Designing a nanobody against a clostridial chorismate mutase

The target was a chorismate mutase from Clostridia, or possibly one domain of it, an enzyme of aromatic amino acid biosynthesis. The site was a patch of helices and adjoining loops that mixed hydrophobic and charged side chains, and the binder was a 113-residue nanobody. All the structures and binding outcomes here were computed, and none was measured.

Target sequence: MRGIRGAISVEKNTRTAILENTSLLLKEMIANNKLSENDIISIFFTATDDLDEVYPAVAARQLGFADIPLLCYQEMKVKDSLEKCIRVLMFVDFDCALQEVKHVYLKKAKKLRPDLLNQENRLDKER

Starting nanobody: EVQLVESGGGVVQPGGSLRLSCVASRIIVSLRSMAWYRQTPGNQRDWLATIWRSGLQIYADSVKGRFTVSRDNAKNTVYLQMNSLRPEDTALYYCRDRTTGYWGQGTLVTVSS

In silico complex, binder last:
Amino acid sequence: MRGIRGAISVEKNTRTAILENTSLLLKEMIANNKLSENDIISIFFTATDDLDEVYPAVAARQLGFADIPLLCYQEMKVKDSLEKCIRVLMFVDFDCALQEVKHVYLKKAKKLRPDLLNQENRLDKER
Amino acid sequence: EVQLVESGGGVVQPGGSLRLSCVASRIIVSLRSMAWYRQTPGNQRDWLATIWRSGLQIYADSVKGRFTVSRDNAKNTVYLQMNSLRPEDTALYYCRDRTTGYWGQGTLVTVSS
Repeated sequence: MRGIRGAISVEKNTRTAILENTSLLLKEMIANNKLSENDIISIFFTATDDLDEVYPAVAARQLGFADIPLLCYQEMKVKDSLEKCIRVLMFVDFDCALQEVKHVYLKKAKKLRPDLLNQENRLDKER
Repeated sequence: EVQLVESGGGVVQPGGSLRLSCVASRIIVSLRSMAWYRQTPGNQRDWLATIWRSGLQIYADSVKGRFTVSRDNAKNTVYLQMNSLRPEDTALYYCRDRTTGYWGQGTLVTVSS
């Protein structure tokens, strides 16, 4: 069993924006990890307290995750943390020996993984 | 036991189109995730596309926008529509039942001028 992490920022606290960004994040996590519905044990969502118009899990049900356990939490409030952020923890049951787990950070949530930004700048150093 | 039979492979020129079919027996394709893979000699099988029970379609970046996975529940058949074919798409193409892990025997696609 492995955990796949993801995060995305949302520009507005609206039902539409929350659902569209959650759907985008979930689709990227699924595609990057080549998942089918049978690979997924459960999905946990967090949202910052400034995103309260809809549960992010609604996007998962709309994508057809009806038989997968889903749970939404409010993200712990931390001073100076990223606002309007949705995080996902996806538990999967497949052998990753031939494939490493690929975590997904989109939009402003890319700032949560500064090590990924360094990888994007490698070409400038290799001149 | 589950049997998956791919067909529709052949020789096509670059830029051409082909539709692959995967006819299933002893499973119902609409009740599970079905996927397409391809393999070139000496390499691992590459995942291309999956269609979930819900109808959600997921694609590998290498084929997104060119390939479409679909199914016909009345014929118990999964399709892969391949457009804008390139020489690097030359491979043996397999369908797979993601629930049981069973593979078909494959159908050969050759893209050459």

Residues are numbered sequentially along each chain, without an antibody numbering scheme. In the starting design, the first lead, W52 of CDR2 lay against target I30, S36, E37, I40 and F65, while its neighbour R53 formed salt bridges with target E37 and D67. Binder W47 and I58 flanked target A31, and CDR1 and CDR3 made polar contacts along the target's K34 to D39 stretch.

1. The first mutant was S33Y/S54L. Binder S33, in CDR1, had hydrogen-bonded to target E37, and S54, in CDR2, to the backbone of target L63. Introducing the pair sharply decreased the predicted affinity, and the nanobody could not be placed reliably. Trading small hydrogen-bonding residues for bulky ones may have crowded the interface, though neither replacement could be blamed alone.

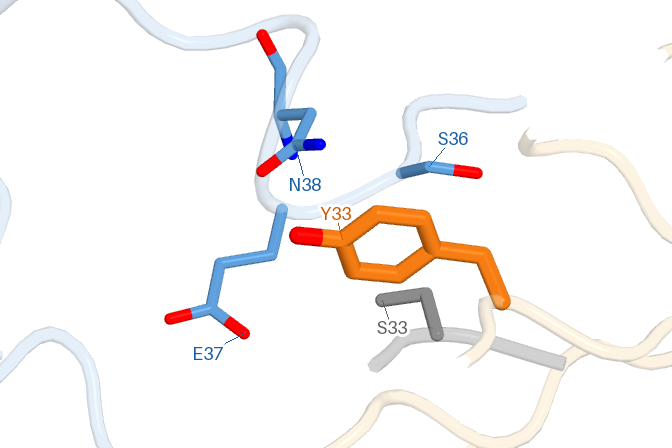
S33Y beside target S36, E37 and N38, with the old side chain in gray, the new one in orange and the target's residues in blue. These views use one predicted model apiece and draw its polar contacts as dashes; only those that persist from model to model count as bonds in the text.

2. W52M/R98Y changed CDR2 and CDR3 together. Besides its packing, W52 had hydrogen-bonded to the backbone of target L35, while R98 had bonded to the backbone of target K34, rested on S36 and paired with D39. Relative to the current lead, these replacements greatly weakened the modelled association. No dependable binding geometry emerged, perhaps because a broad aromatic face and a salt bridge were removed at once.

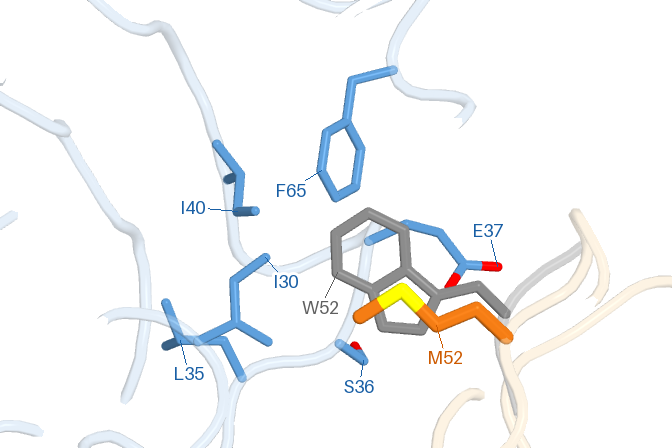
W52M among target I30, L35, S36, E37, I40 and F65.

3. R98D reversed the charge of the arginine that had reached target K34, S36 and D39. In the model, it appeared to leave the nanobody worse at binding. The aspartate kept only the contact with target S36, and the pose shifted, bringing binder L56 onto target L63 and costing W52 its hydrogen bond. The new packing probably did not make up for the lost polar contacts, and the starting design remained the lead.

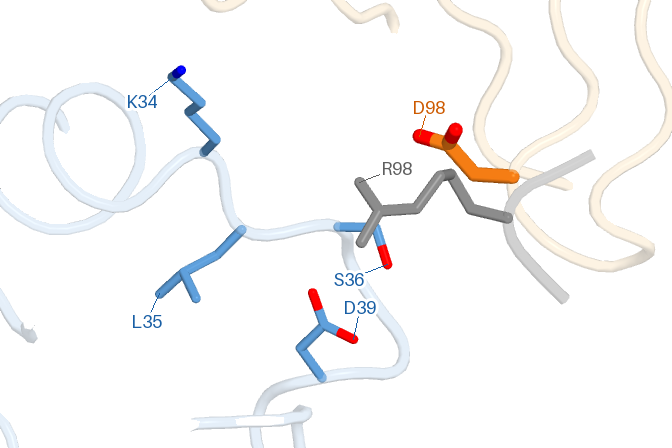
R98D near target K34, L35, S36 and D39.

4. I28D/W52F altered a CDR1 isoleucine that had no lasting contact with the target, along with the tryptophan over target I30, I40 and F65. With this pair, the prediction was that the binder might well bind more avidly, and it became the current lead. F52 gave up the bond to target L35 and, in this structure, the contact with I40, but kept the rest. Binder L56 now met target L63 and F65, and binder I58 reached target K27. The smaller ring may have let CDR2 settle closer, although D28, still without a steady partner, could also have contributed.

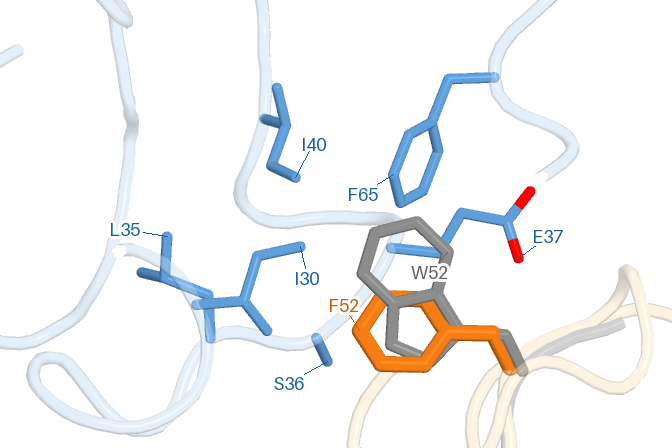
W52F with target I30, L35, S36, E37, I40 and F65.

5. T50V/Q57S replaced two CDR2 residues, neither of which had touched the target consistently. The mutant was expected to bind more avidly than the current lead, and both replacements were carried forward. V50 just grazed target I30 and L35, S57 made no stable contact, and binder D61 came near the like-charged target E28. A methyl in place of a hydroxyl might have suited the hydrophobic surroundings, but these contacts hardly explained the gain.

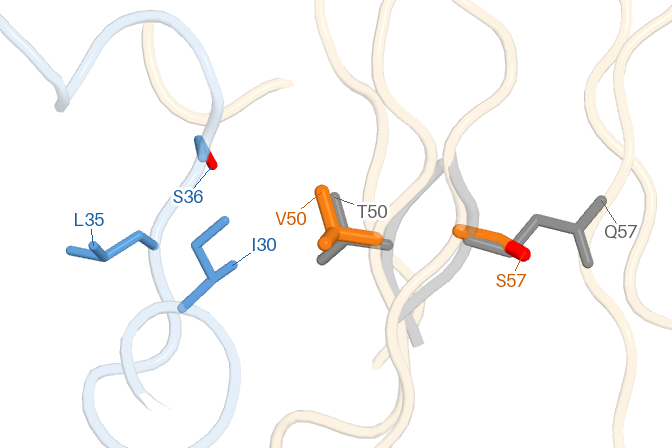
T50V and Q57S, drawn with target I30, L35 and S36.

6. S54N/L56D changed the serine bonded to the backbone of target L63 and the leucine lying against target L63 and F65. Benchmarked against the current lead, it ranked lower for predicted binding. The nanobody took a different pose, with N54 against target Q62, their backbones hydrogen-bonded, and D56 in a salt bridge with target K27. These polar contacts were apparently a poor exchange for the earlier bond and hydrophobic packing.

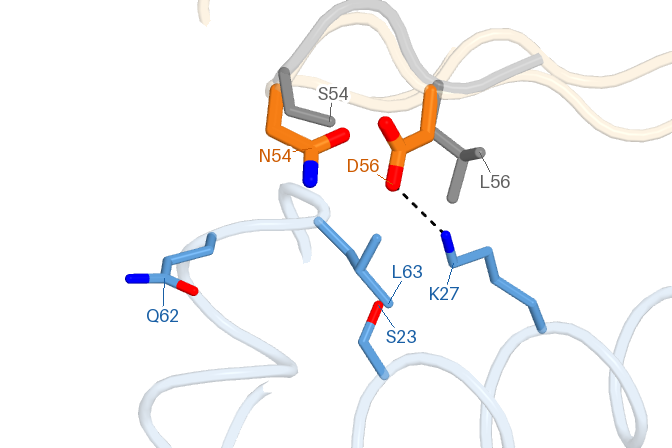
L56D and S54N near target S23, K27, Q62 and L63, with the old binder laid onto the new pose.

7. F52W/S57Q restored two starting residues. In the current lead, F52 touched target I30, S36, E37, I40 and F65, whereas S57 had no regular partner. Introducing the reversions decreased the computed affinity. W52 recovered its bond to target L35, but binder S33 lost its bond to the backbone of target E37, and binder L56 left target F65. This suggested that the larger ring disturbed its neighbours, though an effect of Q57 could not be excluded.

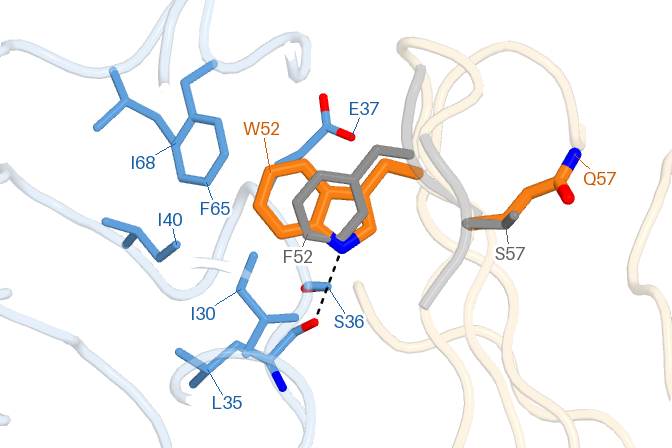
F52W and S57Q with target I30, L35, S36, E37, I40, F65 and I68.

8. S33R put a long, positive side chain where serine had nestled against target E37 and bonded to its backbone. Relative to the current lead, it severely weakened the predicted association, leaving no trustworthy pose. An arginine beside a glutamate looked complementary in charge, but there was probably too little room so close to the target's main chain.

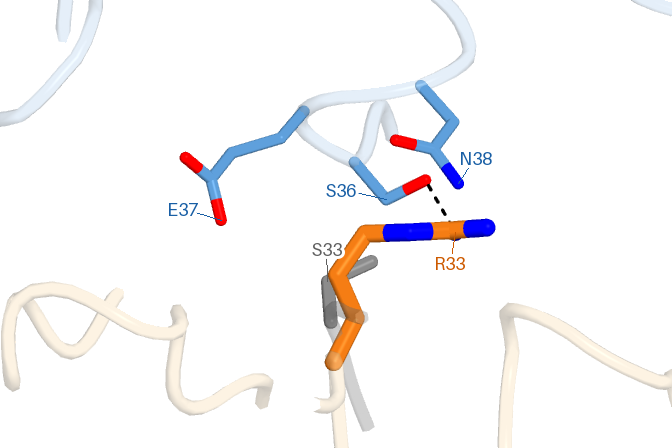
S33R beside target S36, E37 and N38.

9. I58M replaced the isoleucine resting on K27, I30 and A31 of a target helix. In the model, this appeared to leave the nanobody far worse at binding, and no well-defined complex was found. Methionine is also hydrophobic, so the compact, branched shape of isoleucine was probably what mattered.

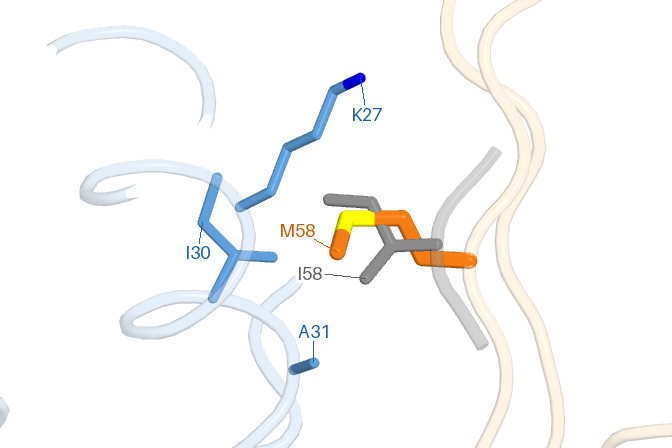
I58M facing target K27, I30 and A31.

10. R98D came up again, now in a binder carrying I28D/T50V/W52F/Q57S. The arginine still bonded to the backbone of target K34, touched S36 and formed a salt bridge with D39. Benchmarked against the current lead, the mutant ranked higher for predicted binding and took its place. D98 lay against target S36 and N38 and hydrogen-bonded to the N38 backbone, presumably at its amide NH. That bond had been absent in mutant 3, so the intervening replacements may have positioned the short carboxylate to reach it.

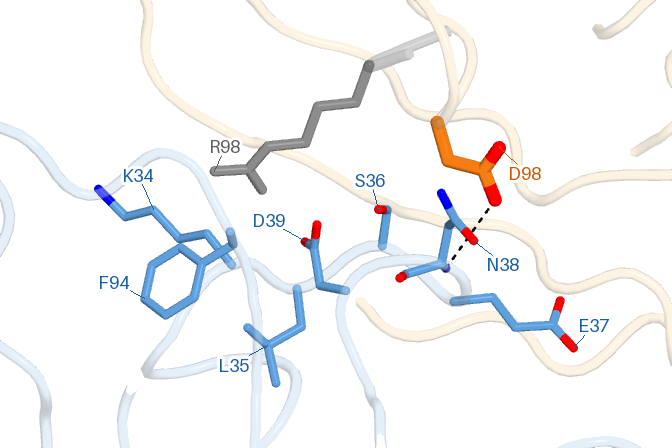
R98D with target K34 through D39 and F94.

11. S54Y/I58V enlarged the serine beside target L63 and G64 and shortened the isoleucine on target K27, I30 and A31. The model suggested that this binder might well bind much as before, so the lead stayed unchanged. Y54 touched target G64 without the bond to L63, and V58 no longer reached target K27. Binder L56 picked up K27, however, and binder T99 bonded to target N38 as D98 let go of it. The gains and losses seemed to cancel.

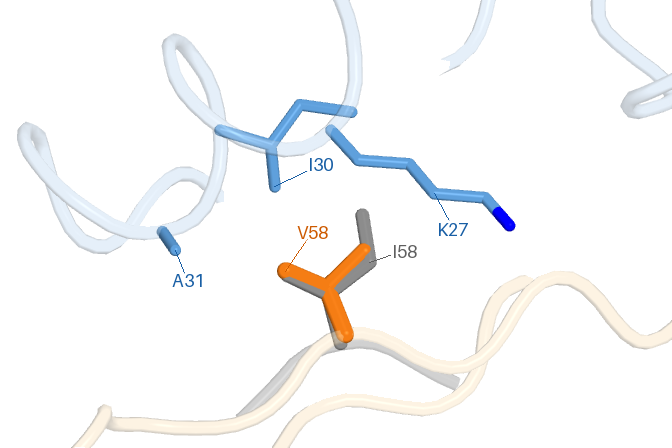
I58V facing target K27, I30 and A31.

12. Y59R replaced a CDR2 tyrosine that had only brushed target A31. The mutant was expected to bind far less avidly than the current lead. R59 made the same glancing contact, yet binder F52 lost target I40, binder L56 lost target F65, and D98 lost its backbone bond to target N38. The effect looked indirect, as though the tyrosine had supported the shape of the binding surface.

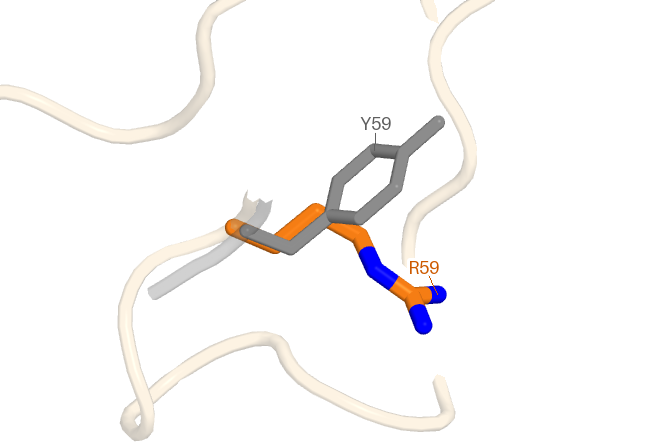
Y59R, with no target residue close enough to be drawn.

13. S33H/F52Q changed the serine against target E37 and the ring covering target I30, I40 and F65. Introducing both greatly decreased the predicted affinity, and the binder's position became uncertain. Histidine may have been too large for its place, and a polar glutamine a poor cover for the hydrophobic patch, but their effects could not be separated.

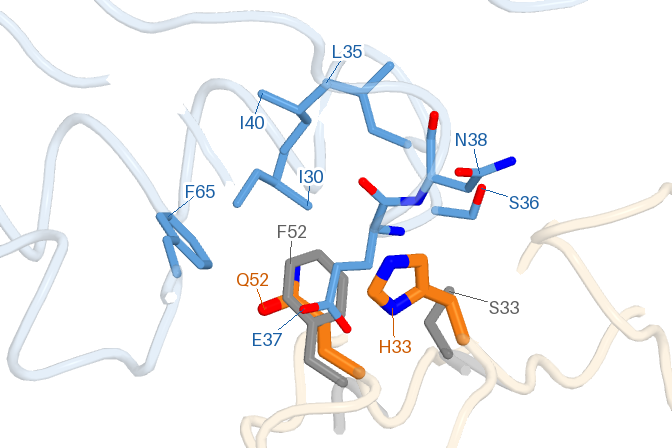
F52Q and S33H laid onto the earlier design's pose, with target I30, L35 through N38, I40 and F65.

14. L56F/I58L exchanged the leucine on target L63 and F65 and the isoleucine on target K27, I30 and A31 for other hydrophobic residues. Relative to the current lead, the modelled association was much weaker, with no convincing placement on the target. The fit here probably depended on shape: phenylalanine added bulk, while leucine, like methionine earlier, lacked the beta branch of I58.

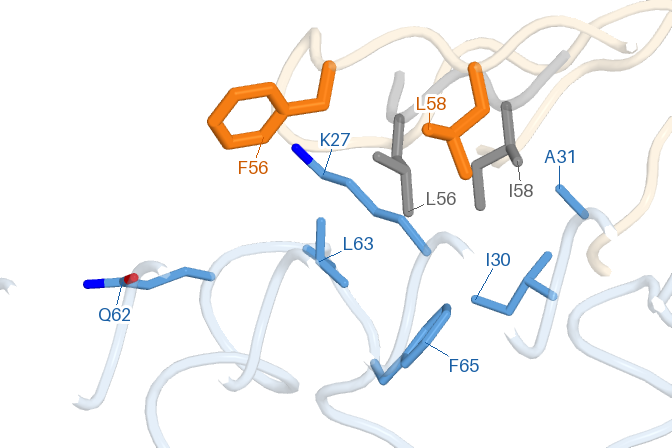
I58L and L56F with target K27, I30, A31, Q62, L63 and F65.

15. S33D placed a carboxylate where the serine had bonded to the backbone of target E37. In the model, it appeared to leave the nanobody much worse at binding, with no reliable complex to inspect. Repulsion from E37 was plausible, but since arginine had also fared badly, the simpler inference was that this position needed serine's small size or its hydroxyl.

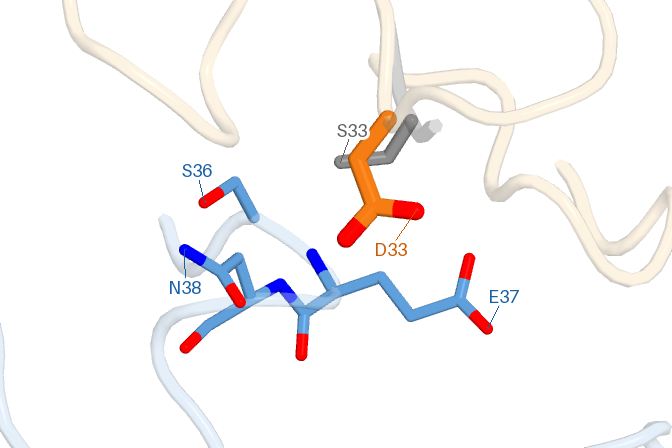
S33D laid onto the earlier design's pose, beside target S36, E37 and N38.

16. F52W/I58V enlarged the ring over target I30, I40 and F65 and trimmed the isoleucine on target K27, I30 and A31. With these replacements, the binder was predicted to bind less avidly. V58 kept those helix contacts, and W52 reached target I68 and bonded to the L35 backbone. However, binder S33 moved its packing from target E37 to S36, and binder S54 and D98 lost their bonds to the target backbone. As in mutant 7, tryptophan seemed to gain its own bond at the expense of others, although it was not tested alone.

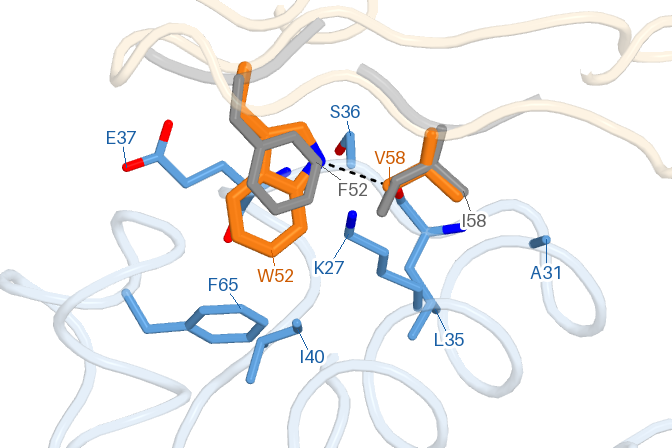
F52W and I58V with target K27, A31, L35, S36, E37, I40 and F65.

The best design was mutant 10, which carried I28D/T50V/W52F/Q57S/R98D. It ranked far above the starting nanobody for predicted binding, and its interface was modelled with moderate confidence.

Final nanobody: EVQLVESGGGVVQPGGSLRLSCVASRIDVSLRSMAWYRQTPGNQRDWLAVIFRSGLSIYADSVKGRFTVSRDNAKNTVYLQMNSLRPEDTALYYCRDDTTGYWGQGTLVTVSS

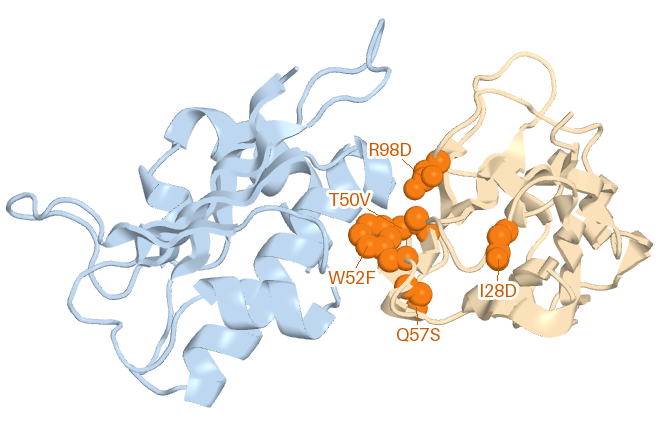
The whole final complex, with the target in pale blue, the binder in pale orange and the side chains that differ from the start as orange spheres.

For this target, the predictions favoured a closely fitted hydrophobic face on CDR2. That meant an aromatic ring at binder position 52 over target I30, I40 and F65, with phenylalanine designs outranking tryptophan ones. Beside it they favoured leucine at 56 against target L63 and F65, and a beta-branched residue at 58 on the helix bearing target I30 and A31. Binder W47 added packing, and binder R53 and K64 formed salt bridges, the former with target E37 and D67 and the latter with E28, but these positions were never varied.

Around that core, the predictions favoured short polar side chains that reached the target's backbone: binder S33 to target E37, S54 to L63 and D98 to N38. Position 54 accepted tyrosine in one pairing, and aspartate at 98 helped only after the earlier replacements were in place. The changes they argued against were larger or charged residues at 33, methionine at 58 and arginine in place of Y59, despite that tyrosine's slight contact. On the weaker evidence of paired replacements, they also disfavoured losing the ring at 52, aspartate or phenylalanine at 56, and leucine at 58.